The starting design is a 90-residue helical minibinder that rests its third and fourth helices against a largely helical surface of tRNA-specific adenosine deaminase from Acetobacteraceae.

Target: MTKQNGMELALWQAHLAAANGEVPVGAVLLDSAGNVLAQAGNRVEELHDPSAHAEMLVMREAVQQRQGQKLADCTLFVSLEPCPMCAAAMAHFRLGRVVFGAYDPKGGGVEHGARLPHRPETLHRMEVIGGVREQESAEMLKTFFQTLRCR

Starting binder: DREMREKMASQLEDLAAYLEENGLVNPEIAREASLLYEEIKKGDAGRVNAQMLRLIKALKDRADEMTRAMVSSLYYSVQLYVNAQAAANQ

Backbone model:
């Protein structure tokens, strides 16, 4: 590998999110050359902002770094299937590809629920790849909720 | 239980050796790794998980590609241990 494994980096951001008391979701945005444009975990609790999902943070940062250039040539790696908010935002950012880990039947918006990238009224099209290292992400989320019960 | 704890201990030993051989250890990382080793021996899944997260936090800026891979593998073992103990208690 070229040392720019996006899902490995996204999982690392999820680990750091867990270490900071956040829901363990991480994201990394890579350009077409494989350079890391941005990486983050969830910061909902830290920022007191329910919309501060990992996907939102990295997409906003990457466009700012690119002085407004959108993300058509970029791949978003995220450890959990994006929710409907993030899925809708990906179209606004003109994201070229999303790769996600665990599926989220209850809260997801990409392959579940509204399935926003696949709807005929969604004008922007992106490539969607799910299930990449999904067991690692799913087990981490399961541990997070189990830890809350034991507390 | 014993098998899981032995696997986690072995993975942590391998991680610690890698970090040491590559000059990636500092006093905080060494302390958190030592404490994690002790919690694994004691076997309280919640304390093992909490200490694993402290080690991850300490590694934040020093995690190269191999460190991230070894930590992910160890943390996955920790997750399985936590989830297995929770299932036995639920």
């Amino acid at each position: 590998m070229t040392k720019q494994n996006g899902m490995e980096l996204a999982l690392w951001q999820a680990h750091l999110a867990a270490a900071n008391g956040e829901v363990p979701v991480g994201a990394v945005l890579l350009d077409s050359a494989g350079n890391v444009l941005a990486q983050a975990g969830n910061r909902v609790e830290e920022l007191h902002d329910p919309s501060a999902h990992a996907e939102m943070l990295v997409m906003r940062e990457a466009v700012q770094q690119r002085q407004g250039q959108k993300l058509a040539d970029c791949t978003l790696f995220v450890s959990l299937e994006p929710c409907p908010m993030c899925a809708a935002a990906m179209a606004h950012f003109r994201l070229g590809r999303v790769v996600f880990g665990a599926y989220d039947p209850k809260g997801g918006g990409v392959e579940h629920g509204a399935r926003l990238p696949h709807r005929p009224e969604t004008l922007h099209r992106m490539e969607v790849i799910g299930g990449v290292r999904e067991q690692e992400s799913a087990e981490m989320l399961k541990t997070f909720f189990q830890t809350l019960r034991c507390r | 239980d014993r098998e899981m704890r032995e696997k986690m201990a072995s993975q942590l030993e391998d991680l610690a050796a890698y970090l040491e051989e590559n000059g990636l250890v500092n006093p905080e990382i060494a302390r958190e790794a030592s404490l994690l080793y002790e919690e694994i021996k004691k076997g309280d899944a919640g304390r093992v998980n909490a200490q694993m997260l402290r080690l991850i936090k300490a590694l934040k800026d020093r995690a190269d590609e191999m460190t991230r891979a070894m930590v992910s593998s160890l943390y996955y073992s920790v997750q399985l241990y936590v989830n297995a103990q929770a299932a036995a208690n639920q």

All complexes here are modeled, and the binding outcomes drawn from them are predictions, not measurements.

On binder helix 3, Leu53, Ile56 and Lys60 cover target His15, Leu16, Ala18 and Ala19. Binder Ala63, Arg68 and Val71 gather around target Trp12. Along helix 4, Ser72 and Tyr75 meet target His15, and the stretch from Tyr76 to Ala86 follows the target from Glu136 to Gln146. Each variant is made from the running best, initially this design.

What happens with N49L on helix 3 and N83H and A86K on helix 4?

Prediction: The variant comes out far behind. His83 keeps a hydrogen bond to target Glu139 and adds one to Gln146, but lacks those Asn83 makes to Thr143 and the Glu139 backbone. Binder Gln79 also loses its hydrogen bonds, and Lys86 only grazes target Gln146. These losses may outweigh the closer fit of Leu49 against target Thr143.

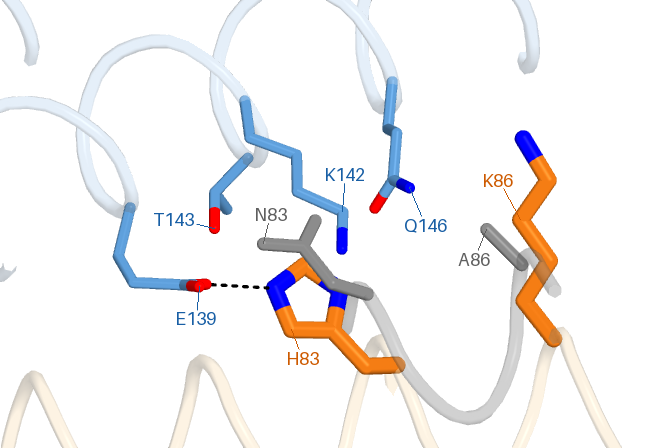
N83H and A86K are shown with target Glu139, Lys142, Thr143 and Gln146, with old side chains in gray, new ones in orange and target residues in blue. The close-ups each come from a single predicted structure, whose polar contacts are dashed; the discussion ignores those that don't recur across predictions.

How do S72D, V82R and N83R, all on helix 4, fare?

Prediction: They underperform badly in silico, and no reliable bound arrangement emerges. In the running best, Ser72 hydrogen-bonds to target His15, while Val82 and Asn83 both engage target Thr143. Three new charges may be hard to accommodate at such close quarters.

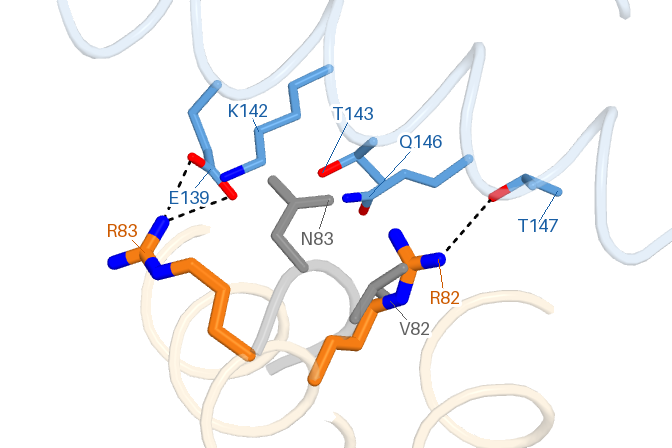
N83R and V82R appear beside target Glu139, Lys142, Thr143, Gln146 and Thr147.

What does pairing Q79L with N83R do?

Prediction: The pair is expected to reduce affinity. Leu79 still lies against target Glu139, Met140 and Thr143, but without the hydrogen bonds of Gln79. Arg83 trades the asparagine's hydrogen bonds for a salt bridge to target Glu139, and brings its positive charge close to target Lys142, which probably offsets the attraction.

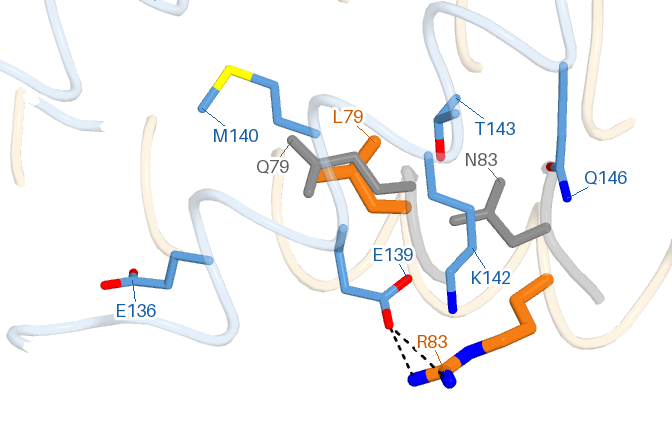
Q79L and N83R are drawn with target residues including Glu139, Met140, Lys142 and Thr143.

And D44N, in a binder loop, together with N83E?

Prediction: Computed binding is reduced. Position 44 has no lasting contact with the target either way. Glu83 mirrors the arginine, forming a salt bridge with target Lys142 while sitting near the negative Glu139. With opposite charges side by side on the target, a charge of either sign at binder position 83 seems to meet repulsion along with attraction.

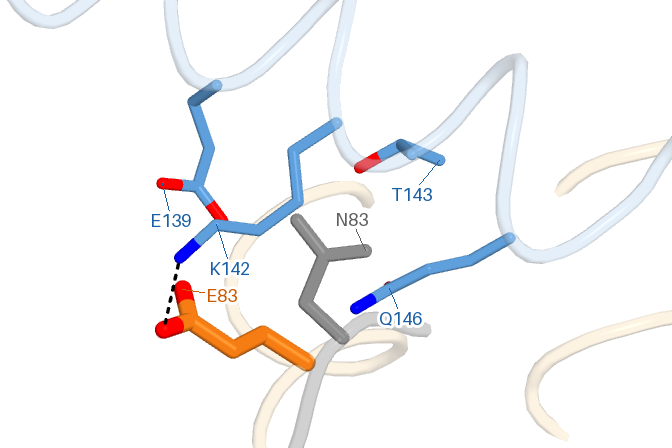
N83E is shown among target Glu139, Lys142, Thr143 and Gln146.

What follows from L53Q, L59T and K60L on helix 3?

Prediction: The variant falls far behind in silico and cannot be placed on the target with confidence. Leu53 normally covers target Ala18 and Ala19, and Lys60 lies against target Leu16, while Leu59 has no steady partner there. Polar glutamine may suit the two alanines poorly, though its effect is not separated from the others.

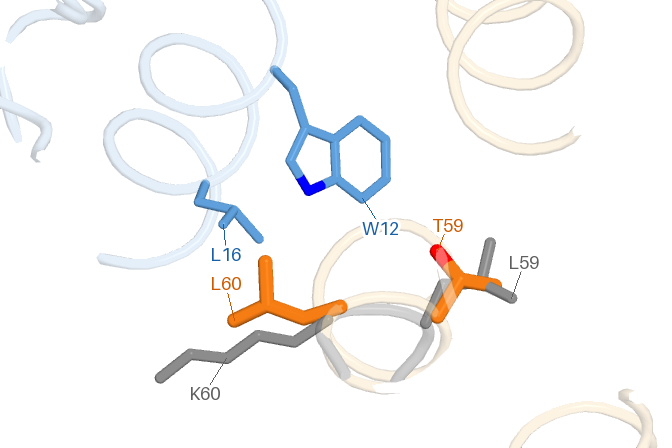
K60L and L59T are overlaid on the earlier design's pose, with target Trp12 and Leu16.

How does the combination of K57E, E65L and A86M compare?

Prediction: It underperforms the running best in silico. Leu65, early in helix 4, removes a negative charge near target Glu8. Position 57 still only brushes target Ala19 and Asn20, and Met86 keeps the contact with target Gln146. A hydrogen bond from the backbone of binder Gln79 to target Thr143 disappears, but the contacts otherwise offer little explanation.

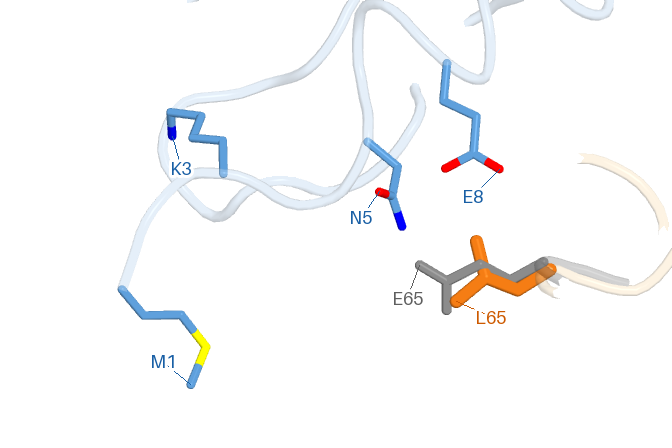
E65L appears with target Met1, Lys3, Asn5 and Glu8.

What is the effect of I56R with L80Y?

Prediction: A large loss of affinity is expected, and the modeled complex is uncertain. In the running best, Ile56 on helix 3 rests on target His15, and Leu80 on helix 4 rests on target Glu139. A long, charged arginine may fit poorly in place of a compact hydrophobic residue, and the tyrosine's bulk could also contribute.

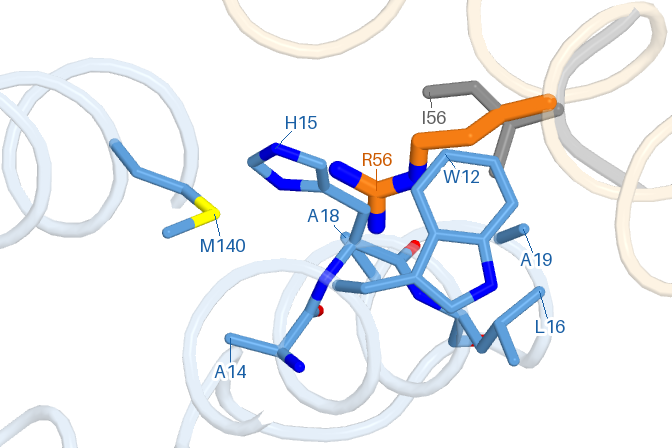
I56R is superimposed on the earlier design's pose, near target Trp12, His15, Leu16 and Ala19.

Where do Q79T and N83G leave the design?

Prediction: It comes out far ahead and becomes the running best. Thr79 keeps contact with target Glu139 and Thr143, Gly83 gives up the asparagine's hydrogen bonds, and binder Tyr76 now reaches target Gln135. Since more contacts vanish than appear, they do not readily explain the gain. Shorter side chains may let helix 4 settle more comfortably, but neither mutation is tested alone.

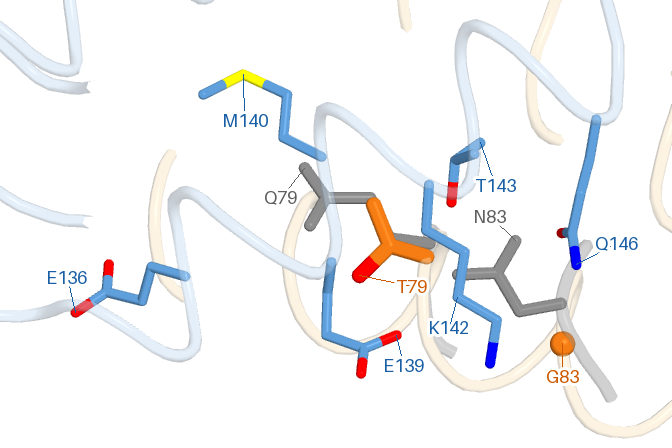
Q79T and N83G are shown against target Glu139, Met140, Lys142, Thr143 and Gln146.

What comes of N49V and I56T on helix 3?

Prediction: Modeled binding is sharply reduced relative to the new running best. Val49 sits closer to target Thr143 and Thr147. Thr56 gains a hydrogen bond to target His15 but loses the isoleucine's contact with Leu16. As with I56R, the result suggests that hydrophobic coverage matters here, and that an extra hydrogen bond need not repay its loss.

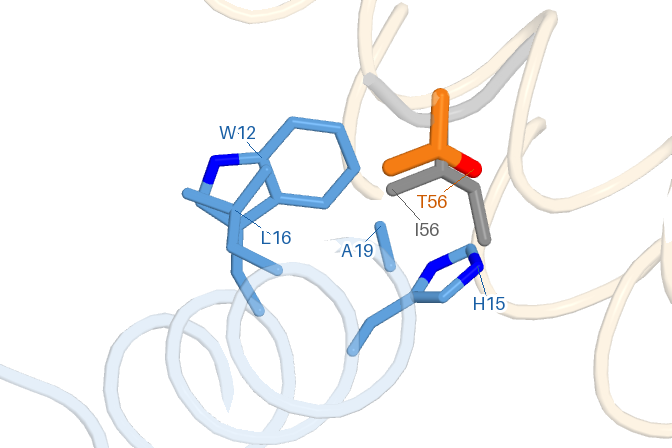
I56T is drawn with target Trp12, His15, Leu16 and Ala19.

How does the design respond to A69L, V71L and Y75Q on helix 4?

Prediction: It underperforms by a wide margin in silico, with no dependable placement. Before mutation, Ala69 skims target Glu8, Val71 touches target Trp12, and Tyr75 spans target His15 and Met140. Glutamine lacks the broad ring that bridges those two target segments, a plausible cost, although the larger leucines may also crowd the interface.

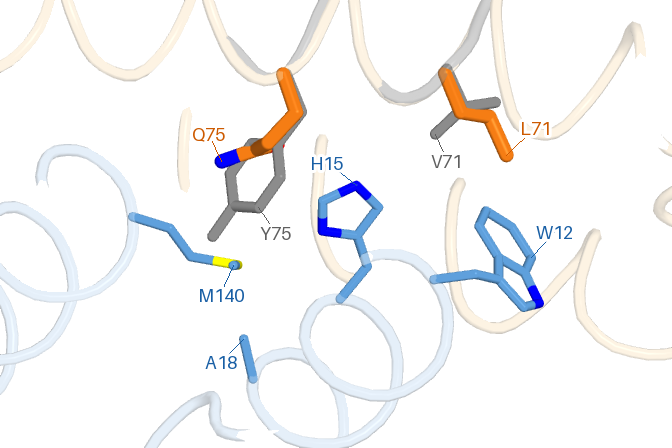
Y75Q and V71L are laid onto the earlier design's pose, beside target Trp12, His15, Ala18 and Met140.

What about I56K, E65Q and Y75I together?

Prediction: These mutations are expected to reduce affinity greatly, and the bound geometry is unresolved. Binder Ile56 and Tyr75 both lie against target His15, so two of its partners change at once, one gaining a charge and the other losing its ring. Any relief from neutralizing position 65 near target Glu8 appears too small to compensate.

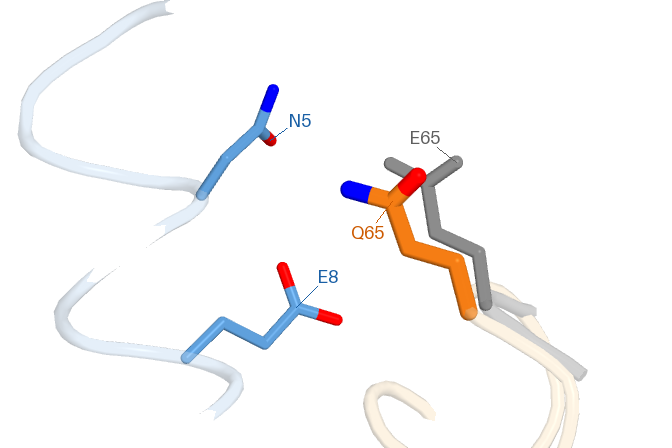
E65Q is overlaid on the earlier design's pose, with target Asn5 and Glu8.

What do G46D, Y76F and G83N bring?

Prediction: The variant outperforms the running best in silico and takes its place. Restored Asn83 again hydrogen-bonds to target Glu139 and Thr143. Phe76 keeps the tyrosine's contacts with target Gln135, Glu136 and Glu139, so the hydroxyl seems dispensable. Asp46, on helix 3, only grazes target Thr147 and Cys150. Elsewhere, binder Ser72 gains a hydrogen bond to target Glu8, and Thr79 reaches target Met140. The recovered hydrogen bonds are a likely contributor, hinting that glycine was not the source of the earlier gain.

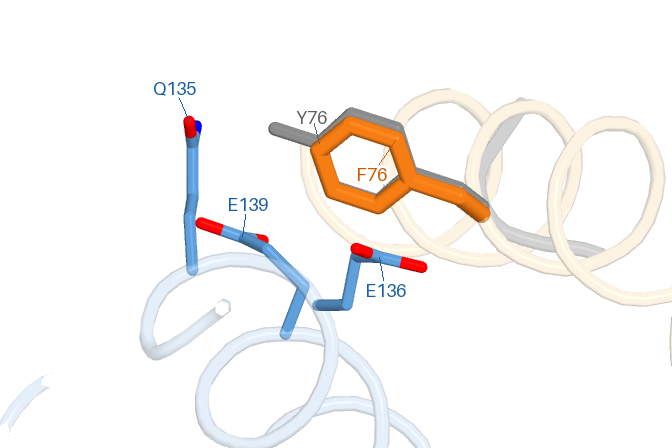
Y76F appears against target Gln135, Glu136 and Glu139.

How do E65Q and F76S affect this design?

Prediction: Computed binding drops steeply. Ser76 scarcely reaches target Glu136, whereas the phenyl ring covers it along with Gln135 and Glu139. Gln65 has no steady target partner. Binder Arg68 gains a salt bridge to target Glu8, while binder Ala69 and Ser72 lose their hydrogen bonds to it. Loss of the ring's broad surface is the likeliest cause.

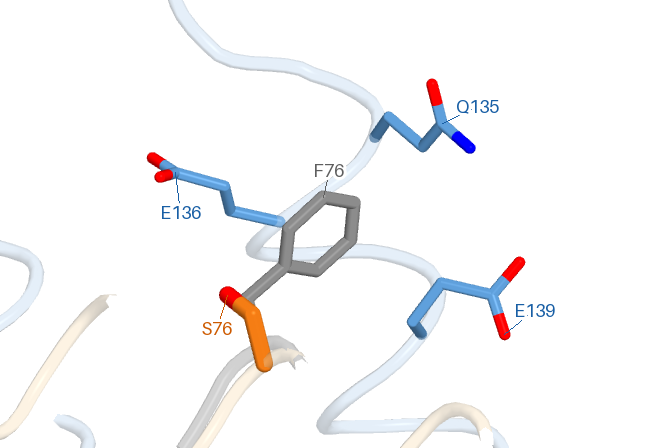
F76S is shown with target Gln135, Glu136 and Glu139.

What results from K7E on helix 1 and M66E on helix 4?

Prediction: Modeled binding is essentially unchanged, and the running best stays. Neither position makes lasting contact with the target before or after mutation, which probably explains why the added negative charge is tolerated.

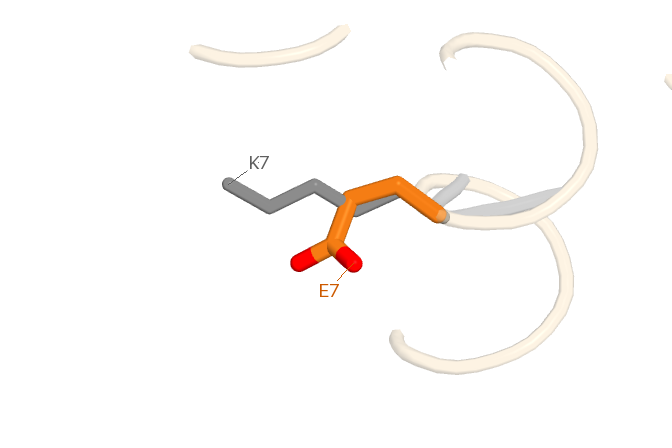
K7E is shown with no target residue near enough to draw.

How does a variant carrying L53A, A63R and F76I do?

Prediction: It comes out far behind and yields no trustworthy complex. In the running best, Leu53 covers target Ala18 and Ala19, loop residue Ala63 sits against target Trp12, and Phe76 lies over target Gln135, Glu136 and Glu139. Shrinking the first, enlarging the second and removing the ring from the third could each disturb the fit.

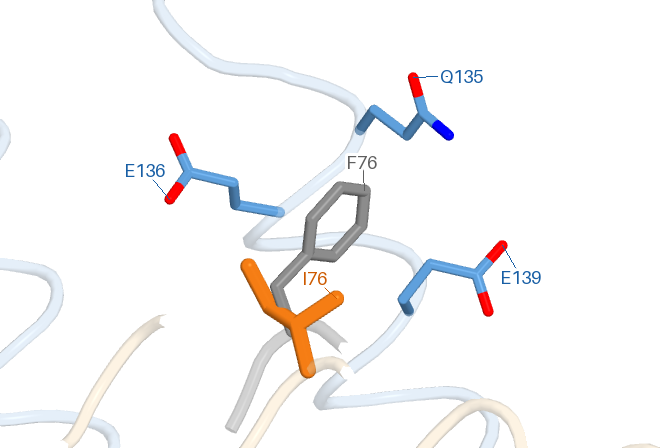
F76I is superimposed on the earlier design's pose, with target Gln135, Glu136 and Glu139.

What happens when helix 4 takes R68H, T79N and A86K?

Prediction: The variant is about level in silico and is not carried forward. His68 leaves target Leu9 for Glu8 but stays on Trp12, adding a hydrogen bond to it. Asn79 retains the threonine's contacts and adds a hydrogen bond to target Thr143, while Lys86 touches target Gln146 and Cys150. Preserving the main contacts may be what makes these mutations acceptable.

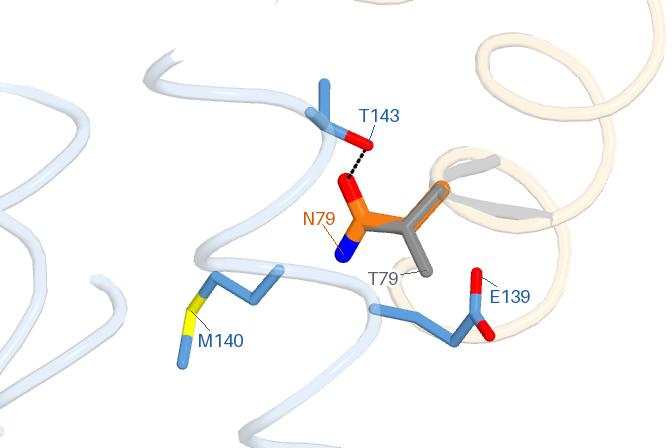
T79N is drawn beside target Glu139, Met140 and Thr143.

What is the outcome of R68F with S72Y?

Prediction: Expected affinity is much lower, and the binder's position is uncertain. Arg68 normally lies along target Leu9 and Trp12, and little Ser72 hydrogen-bonds to target Glu8 and His15. A tyrosine may be too large for that space, and phenylalanine lacks the polar groups of arginine and histidine, so either mutation could be responsible.

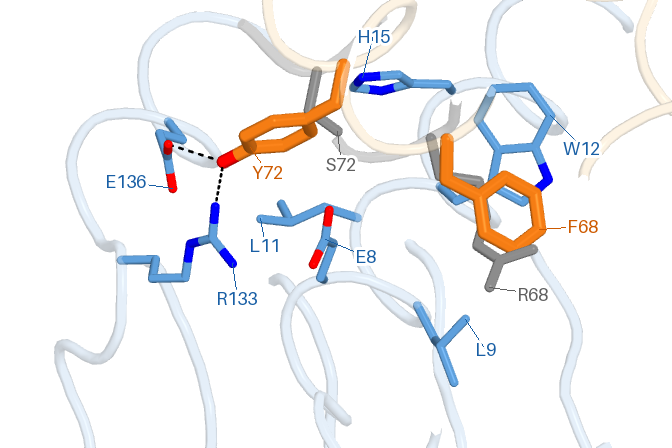
S72Y and R68F are laid onto the earlier design's pose, among target residues including Glu8, Leu9, Trp12 and His15.

How do N49Q, L59Y and N83Q perform together?

Prediction: They underperform heavily in silico. Gln49 remains at the margin, and Tyr59 gains contact with target Trp12. Gln83 hydrogen-bonds to target Thr143 and Gln146 but not Glu139, perhaps because it is one carbon longer than asparagine. Binder Lys60 also leaves target Leu16, and the hydrogen bonds to target Glu8 disappear, so the cost may be spread across the interface.

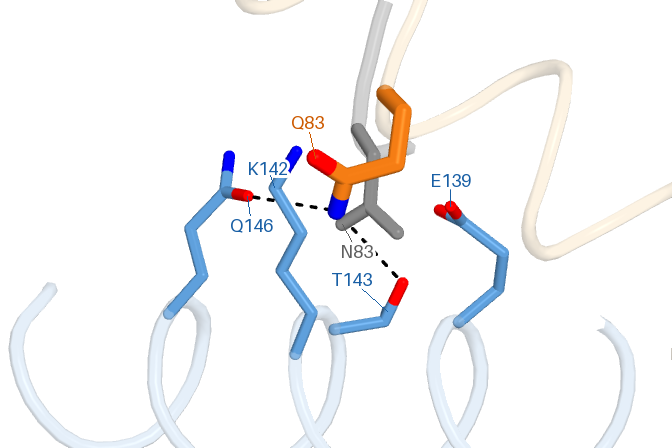
N83Q appears with target Glu139, Lys142, Thr143 and Gln146.

The best design overall carries G46D, Y76F and Q79T, with position 83 back to its original asparagine. It comes out far ahead of the start in the prediction, and its interface is modeled with confidence.

Final binder: DREMREKMASQLEDLAAYLEENGLVNPEIAREASLLYEEIKKGDADRVNAQMLRLIKALKDRADEMTRAMVSSLYFSVTLYVNAQAAANQ

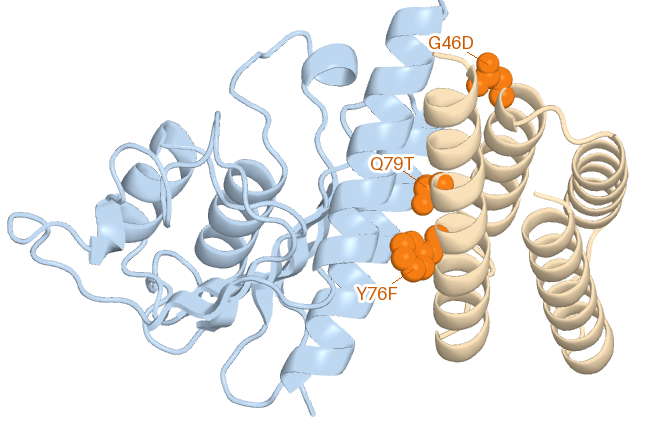
The whole final complex is shown with the target in pale blue, the binder in pale orange and the side chains that differ from the start as orange spheres.

Because the mutations come in groups, preferences at single positions are inferences. The predictions favor a binder that keeps hydrophobic Leu53 and Ile56 over target His15, Leu16, Ala18 and Ala19, and surrounds target Trp12 with compact Ala63 and Val71 plus arginine or histidine at position 68. Along helix 4, they favor a small hydrogen-bonding serine at 72, the ring of Tyr75 across target His15 and Met140, and another aromatic ring at 76 over target Gln135, Glu136 and Glu139. Near target Thr143, they favor a short polar residue at 79, threonine or asparagine, together with neutral Asn83 hydrogen-bonding to target Glu139 and Thr143.

The modeled outcomes argue against polar or charged replacements at binder positions 53 and 56, shrinking Leu53, bulk or charge at 72, and removing the ring at 75 or 76. They also disfavor charged or larger side chains at 83, where the target presents Glu139 and Lys142 side by side.